# Reshaping a two-helix minibinder against an XRE family regulator

The starting design was a 64-residue minibinder that rested two helices against its target, a DNA-binding XRE family transcriptional regulator from Bacillales.

Target sequence, possibly one domain of the protein: MSLGSTISKKRKSLKLSQEYVAEQLGVSRQAVSKWEKNQSEPSTLNLIKLADLFDSDIGELVSPSDNAEEQKDAKTQLDRGQKDIKM

Starting binder: PPPNESPEERKARIDLELILAFYAARRRSIEERRAAGGSERGKRRADAEFRRAKEVIYRTLEAQ

Predicted structure:
């Protein structure tokens, strides 16, 4: 499931309008519409704002399998970065 | 950071670090609200701390 489809599904399940989401994030309604149509991608800032607004995981927004792996990779990379610093 | 990291790769790495920081702050807020035991003052304190953590994260992302 695409990021845009996931955003649309979560917004609709919470019964929120695109206008309301846009107002809460400080973006245009057109930006939200483009995200939902996969015509653009939200910035990391706006993705976090969406996750906060929807009270959900970012992994649920992007792709549960792909984002769960990316979140693990980021956490692993963060830990590995500390270990890979040569002492 | 990895050698020869591109600007795009560095942004992606830092973005992921900030995403992790967001969820750590959210978890802390939930734990602090639970520890407040129904205290309205304690819940408001937890919410204010989470709001401040989010502001730092948002400001950092905007500076990137």
């Amino acid at each position: 499931m695409s990021l845009g489809s996931t955003i649309s599904k979560k917004r609709k399940s919470l019964k929120l309008s695109q206008e309301y989401v846009a107002e809460q994030l400080g973006v245009s309604r057109q930006a939200v519409s483009k995200w939902e149509k996969n015509q653009s991608e939200p910035s990391t800032l706006n993705l976090i704002k969406l996750a906060d607004l929807f009270d959900s995981d970012i992994g649920e927004l992007v792709s549960p399998s792909d984002n769960a792996e990316e979140q693990k990779d980021a956490k692993t990379q963060l830990d590995r970065g500390q270990k890979d610093i040569k002492m | 950071p990895p050698p020869n990291e591109s600007p795009e790769e560095r942004k992606a790495r830092i973005d992921l670090e900030l995403i992790l920081a967001f969820y750590a702050a959210r978890r802390r807020s939930i734990e602090e609200r639970r520890a407040a035991g129904g205290s309205e003052r304690g819940k408001r304190r937890a919410d204010a701390e989470f709001r401040r953590a989010k502001e730092v994260i948002y400001r950092t992302l905007e500076a990137q």

On binder helix 1, D15 hydrogen-bonded to target T44, while I19 and F22 shared a largely hydrophobic patch around target I48. Binder Y23 and R26 reached an acidic target loop, D55 to D57. Helix 2 brought Y58, L61 and E62 against target L45 and paired K54 with target D52.

Every structure and change in binding described here was computed, not measured. Each variant was compared with the parent sequence, meaning the best design up to that point, and swaps always refer to the binder.

## The contacts around target T44 and L45

In a word, the prediction for Y58I was "worse". The parent's tyrosine, on helix 2, had lain against target L45 and K49. The variant had no reliable model of its complex, but a shorter, branched isoleucine may have been unable to cover what the flat ring did.

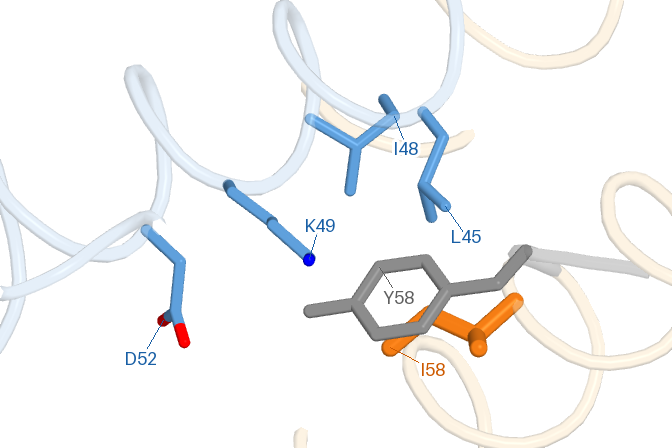
The Y58I swap near target L45, I48, K49 and D52, with the old side chain gray, the new one orange and target residues blue, as in all the close-ups. In every panel, a dashed line is a polar contact in that particular model; the text goes by what most predictions agree on, which may be fewer bonds.

Together, D15Y, L61W and E62M produced far looser predicted binding than the parent sequence. Binder D15 had hydrogen-bonded to target T44, L61 had touched T44 and L45, and E62 had leaned on L45. No trustworthy placement emerged. Two bulky rings might have crowded T44, though no single swap could be blamed.

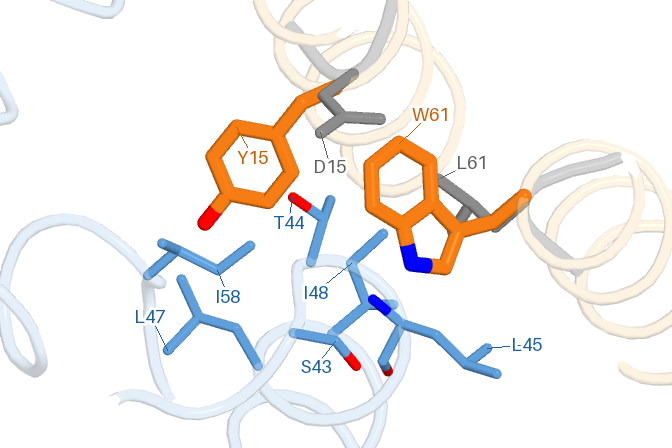
L61W and D15Y, laid onto the parent's pose, near target T44, L45 and I48.

My read on L16P, E17D and Y23P together was a large predicted loss in affinity. Of these helix 1 residues, only Y23 had held the target steadily, hydrogen-bonding to the backbone of S56 and I58 and resting on D57 and I58. The variant could not be placed with confidence. Proline lacks the backbone NH that a helix needs, so two of them plausibly distorted helix 1.

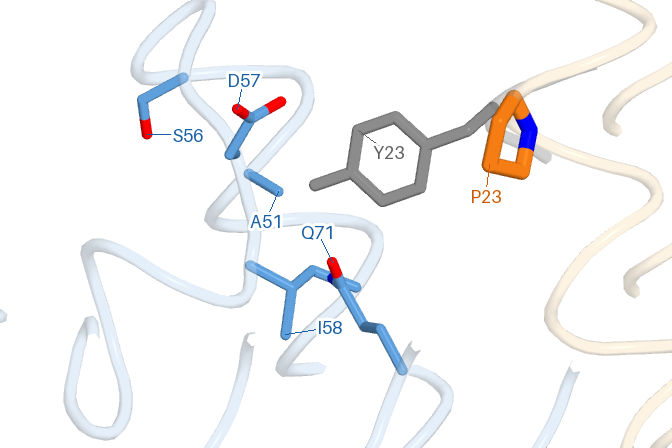
Y23P, laid onto the parent's pose, near target S56, D57 and I58.

After L61I, the binder showed a loss in predicted affinity. The leucine on helix 2 had fitted against target T44 and L45, and where its replacement sat was uncertain. Isoleucine is equally large but branches closer to the backbone, which may have spoiled the fit or the helix.

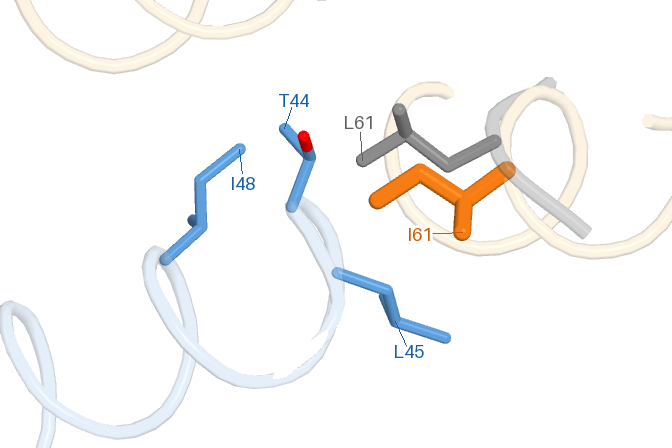
L61I, laid onto the parent's pose, near target T44, L45 and I48.

## The acidic loop and the patch around target I48

The R26I variant was one to drop, predicted to bind far worse. From helix 1, the arginine had formed salt bridges with target D55 and D57. No dependable pose was found, but isoleucine cannot pair with a carboxylate, and losing those partnerships was the likely cost.

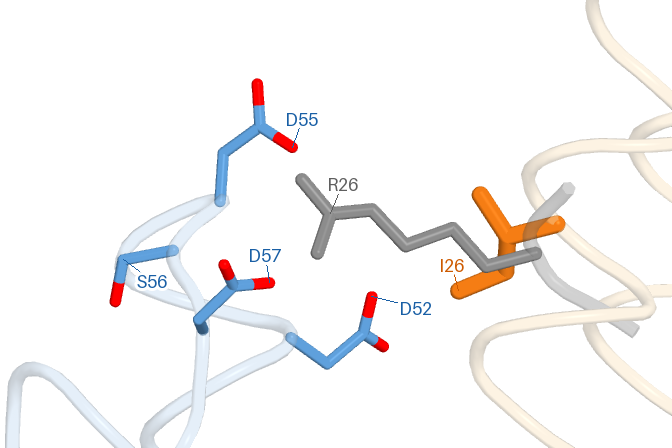
R26I, laid onto the parent's pose, near target D55, S56 and D57.

The short verdict on I19F, F22S and K54H together was "far worse" for predicted binding. Binder I19 had nestled against target T44, I48 and I58, F22 had covered I48 and D52, and K54 had formed a salt bridge with D52. The new arrangement was unresolved. Crowding at position 19, lost surface at 22 and a mostly uncharged histidine at 54 were all possible causes.

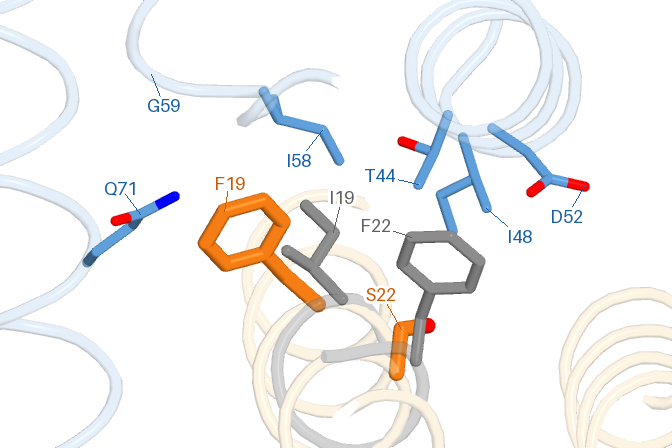
I19F and F22S, laid onto the parent's pose, near target T44, I48, D52 and I58.

Compared with the parent sequence, T60A produced tighter predicted binding, and it was carried forward. Neither side chain at this helix 2 position touched the target steadily, so the contacts did not explain the gain. The binder shifted on the target, and alanine's greater liking for helices may have helped.

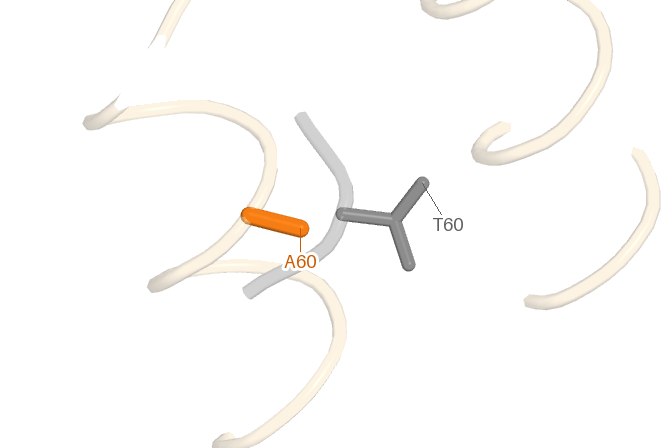
The T60A swap, with no target residue close enough to draw.

I read I19V, L20R and F50L together as a large drop in predicted affinity. Binder I19 had reached target T44, I48 and I58, but the smaller valine kept only I48 as the pose moved. The other swaps removed glancing contacts, from binder L20 to target Q77 and L78 and from binder F50 to target D52. Thinner packing at position 19 was a reasonable suspect, though it was not tested alone.

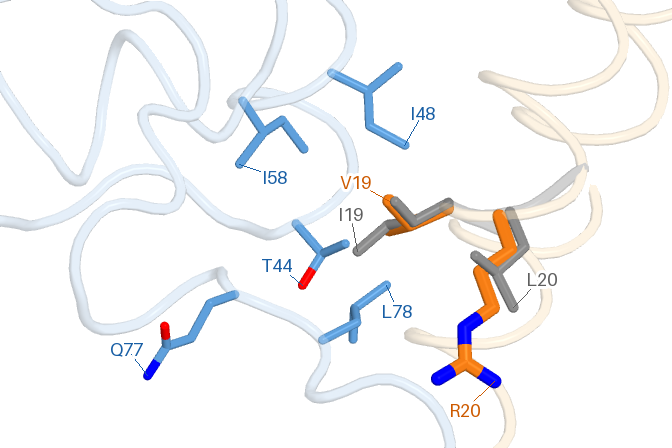
I19V and L20R near target T44, I48, I58, Q77 and L78.

After F22W, the binder showed a large gain in predicted affinity, and this variant became the parent sequence. Phenylalanine had touched target I48 and D52; tryptophan kept both and added A51 and I58. The pose adjusted, with binder R26 giving up its salt bridge to target D55 and gaining a hydrogen bond to the S56 backbone. The broader double ring probably filled a hydrophobic patch that phenylalanine had only partly covered.

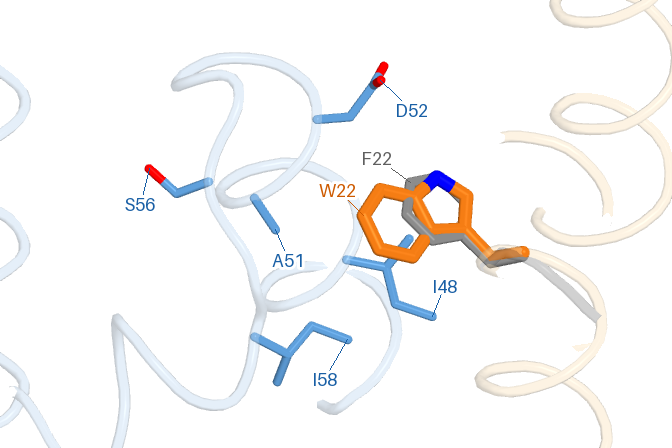
F22W near target I48, A51, D52, S56 and I58.

The variant combining Y23E, I30K and E49R was a keeper, predicted to bind better, and all three swaps entered the parent sequence. Binder E23 retained the hydrogen bond that tyrosine had made to the target I58 backbone. On the same helix, K30 formed a salt bridge with target D55, where isoleucine had made no steady contact. Position 49, on helix 2, had no lasting contact before or after.

Binder R26 also regained its salt bridge to target D55, moved its backbone hydrogen bond from S56 to D55, and settled against S56. Better charge pairing along the loop was a plausible explanation, but the credit belonged to the group.

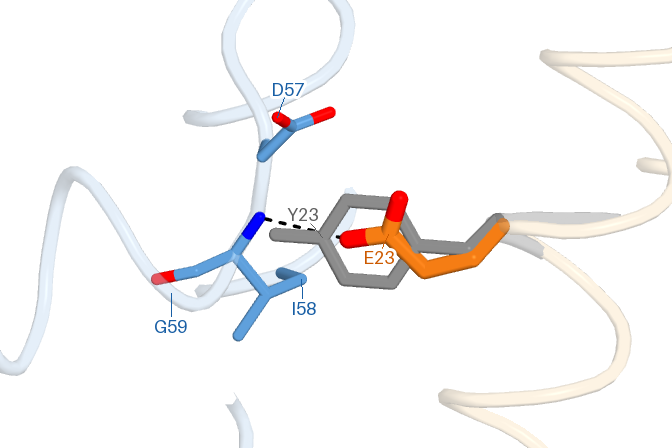
Y23E near target D57, I58 and G59, with the old binder laid onto the new pose.

## Around target D52

For K54Y, the prediction came down to one word, "worse". Tyrosine still touched target D52 and added I48, but it could not keep the lysine's salt bridge. In the shifted pose, binder R51 paired with D52 instead, and binder E62 lost hold of target L45. The new contacts apparently did not make up for the old ones.

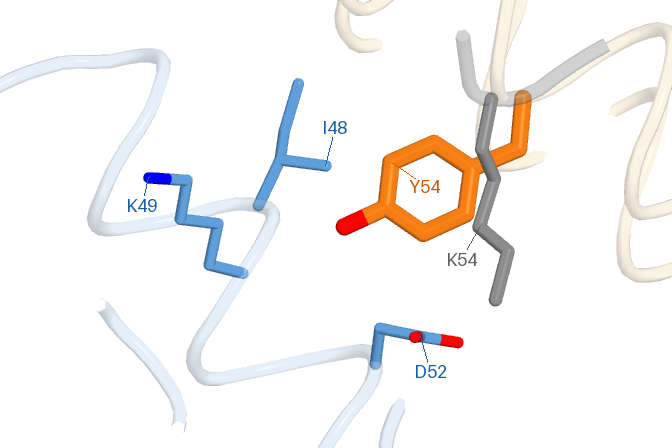
K54Y near target I48, K49 and D52.

Set against the parent sequence, W22D, E23V and R26L together gave far looser predicted binding. They removed the ring covering target I48, A51, D52 and I58, the glutamate at the position that bonded to the I58 backbone, and the arginine paired with D55 and D57. No convincing pose remained. An aspartate facing a hydrophobic patch beside an acidic residue seemed a poor match, though its share of the loss was unknown.

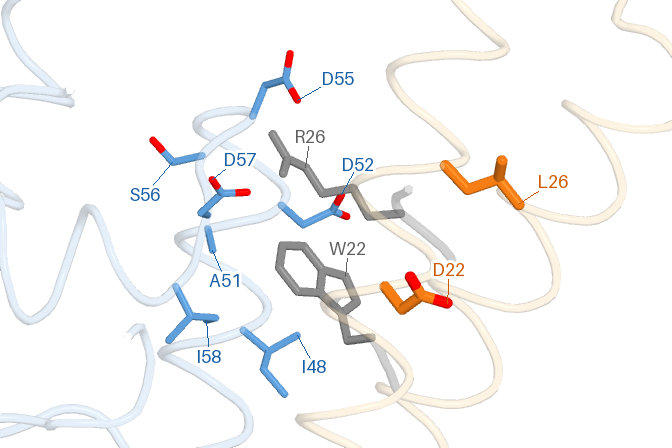
W22D and R26L, laid onto the parent's pose, near target I48, D52, D55 and D57.

## Along the rim, from target T44 to the loop

My read on D15E was no real difference in predicted affinity, so the aspartate stayed. Like it, glutamate touched target T44 and hydrogen-bonded to it. This end of the interface seemed able to accommodate a carboxylate on a slightly longer arm.

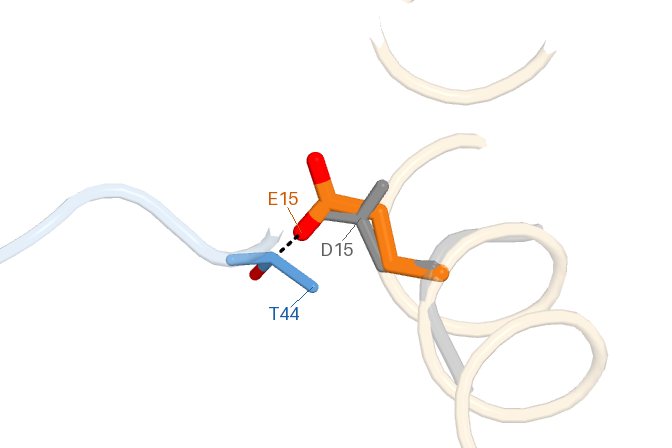
D15E beside target T44.

With E62P, the binder lost predicted affinity relative to the parent sequence. Glutamate had rested on target L45, whereas proline only grazed S43 and L45, and the pose moved. Proline probably offered too little reach and may also have disturbed the end of helix 2.

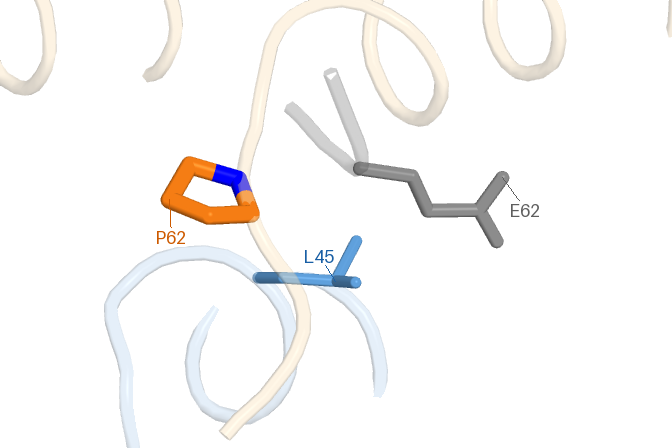
E62P beside target L45.

The L16F variant brought no gain and no loss in predicted binding, and it was not kept. Neither residue at this helix 1 position made steady contact with the target, so the added ring presumably had nothing to grip.

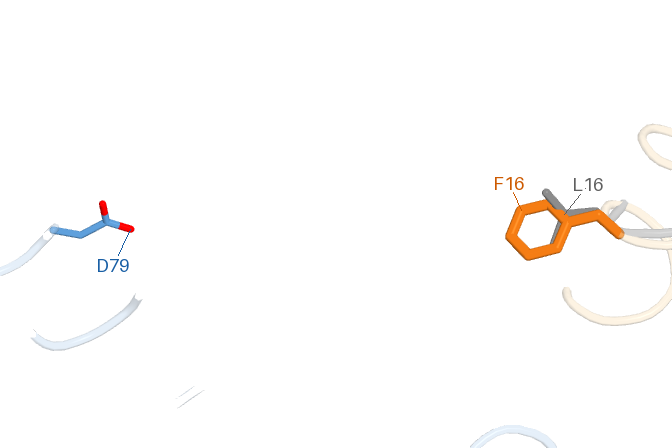
L16F with target D79 nearby.

Summed up in a word, R26E was predicted to be worse. Arginine's salt bridges to target D55 and D57 gave way to a negative charge close to D57, although glutamate did touch that residue and hydrogen-bond to the I58 backbone. As the binder shifted, its K30 paired with target D57, and its Y58 gained packing with target I48 and a hydrogen bond to D52.

In exchange, binder I19 lost target I48, W22 lost A51, and E23 lost its bond to the target I58 backbone. As with R26I, the result suggested that the loop favored a positive partner here, and arginine stayed.

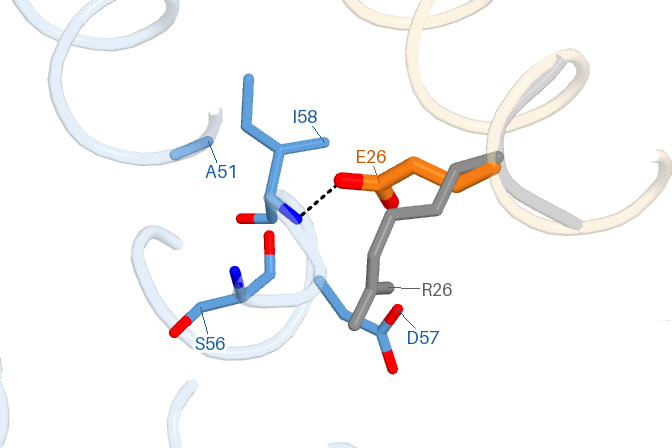
R26E near target S56, D57 and I58, with the old binder laid onto the new pose.

Next to the parent sequence, L18Q produced about equivalent predicted binding and was left out. Both side chains on helix 1 merely brushed target I48, which probably explained why a polar residue was tolerated. Binder E23 lost its hydrogen bond to the target I58 backbone, at no evident cost.

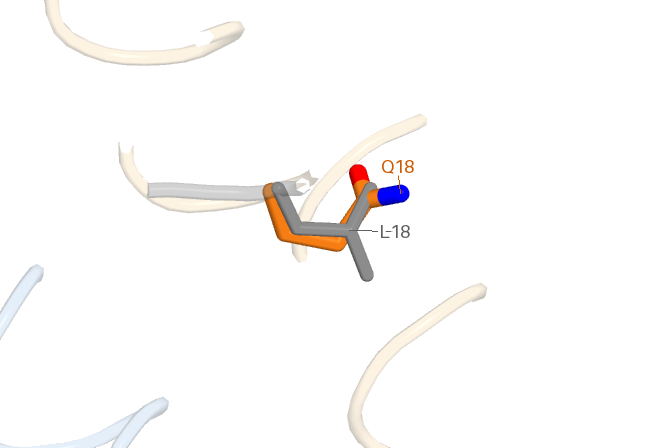
The L18Q swap, with no target residue close enough to draw.

## What this target wants from a binder

The best design carried F22W, Y23E, I30K, E49R and T60A. It had a confidently modelled interface and was predicted to bind far better than the start.

Final binder: PPPNESPEERKARIDLELILAWEAARRRSKEERRAAGGSERGKRRADARFRRAKEVIYRALEAQ

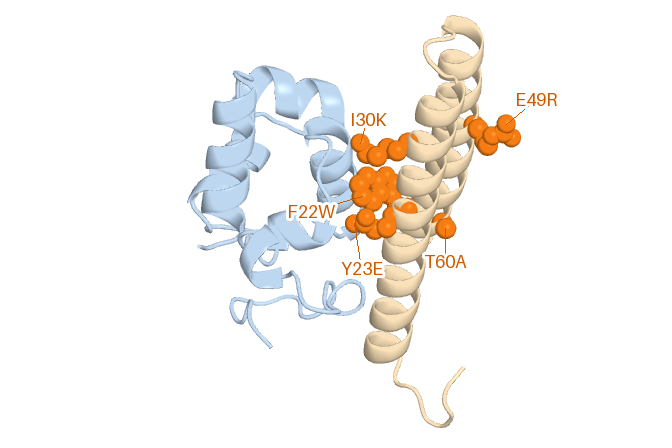
The final complex, with the target pale blue, the binder pale orange and the side chains that differ from the start as orange spheres.

The predictions favored a broad aromatic at binder position 22, where tryptophan spanned target I48, A51, D52 and I58. Beside it, I19 covered target T44, I48 and I58, although its replacements were tested only in groups. On helix 2, tyrosine at 58 and leucine at 61 were each preferred to isoleucine against target L45.

Around that core, the models favored positive side chains facing the target's acids: R26 at D55 and D57, K54 at D52 and, on less direct evidence, K30 at D55. Either acidic residue served at binder position 15 for the hydrogen bond to target T44. Positions 16 and 18 tolerated the swaps tried singly, and alanine was favored at 60 despite making no steady contact.

The predictions argued against giving up the positive charge at 26 or 54 and against proline at 62. With less certainty, because the swaps came in groups, they also discouraged prolines within helix 1, small polar residues at 22, and bulky rings beside target T44.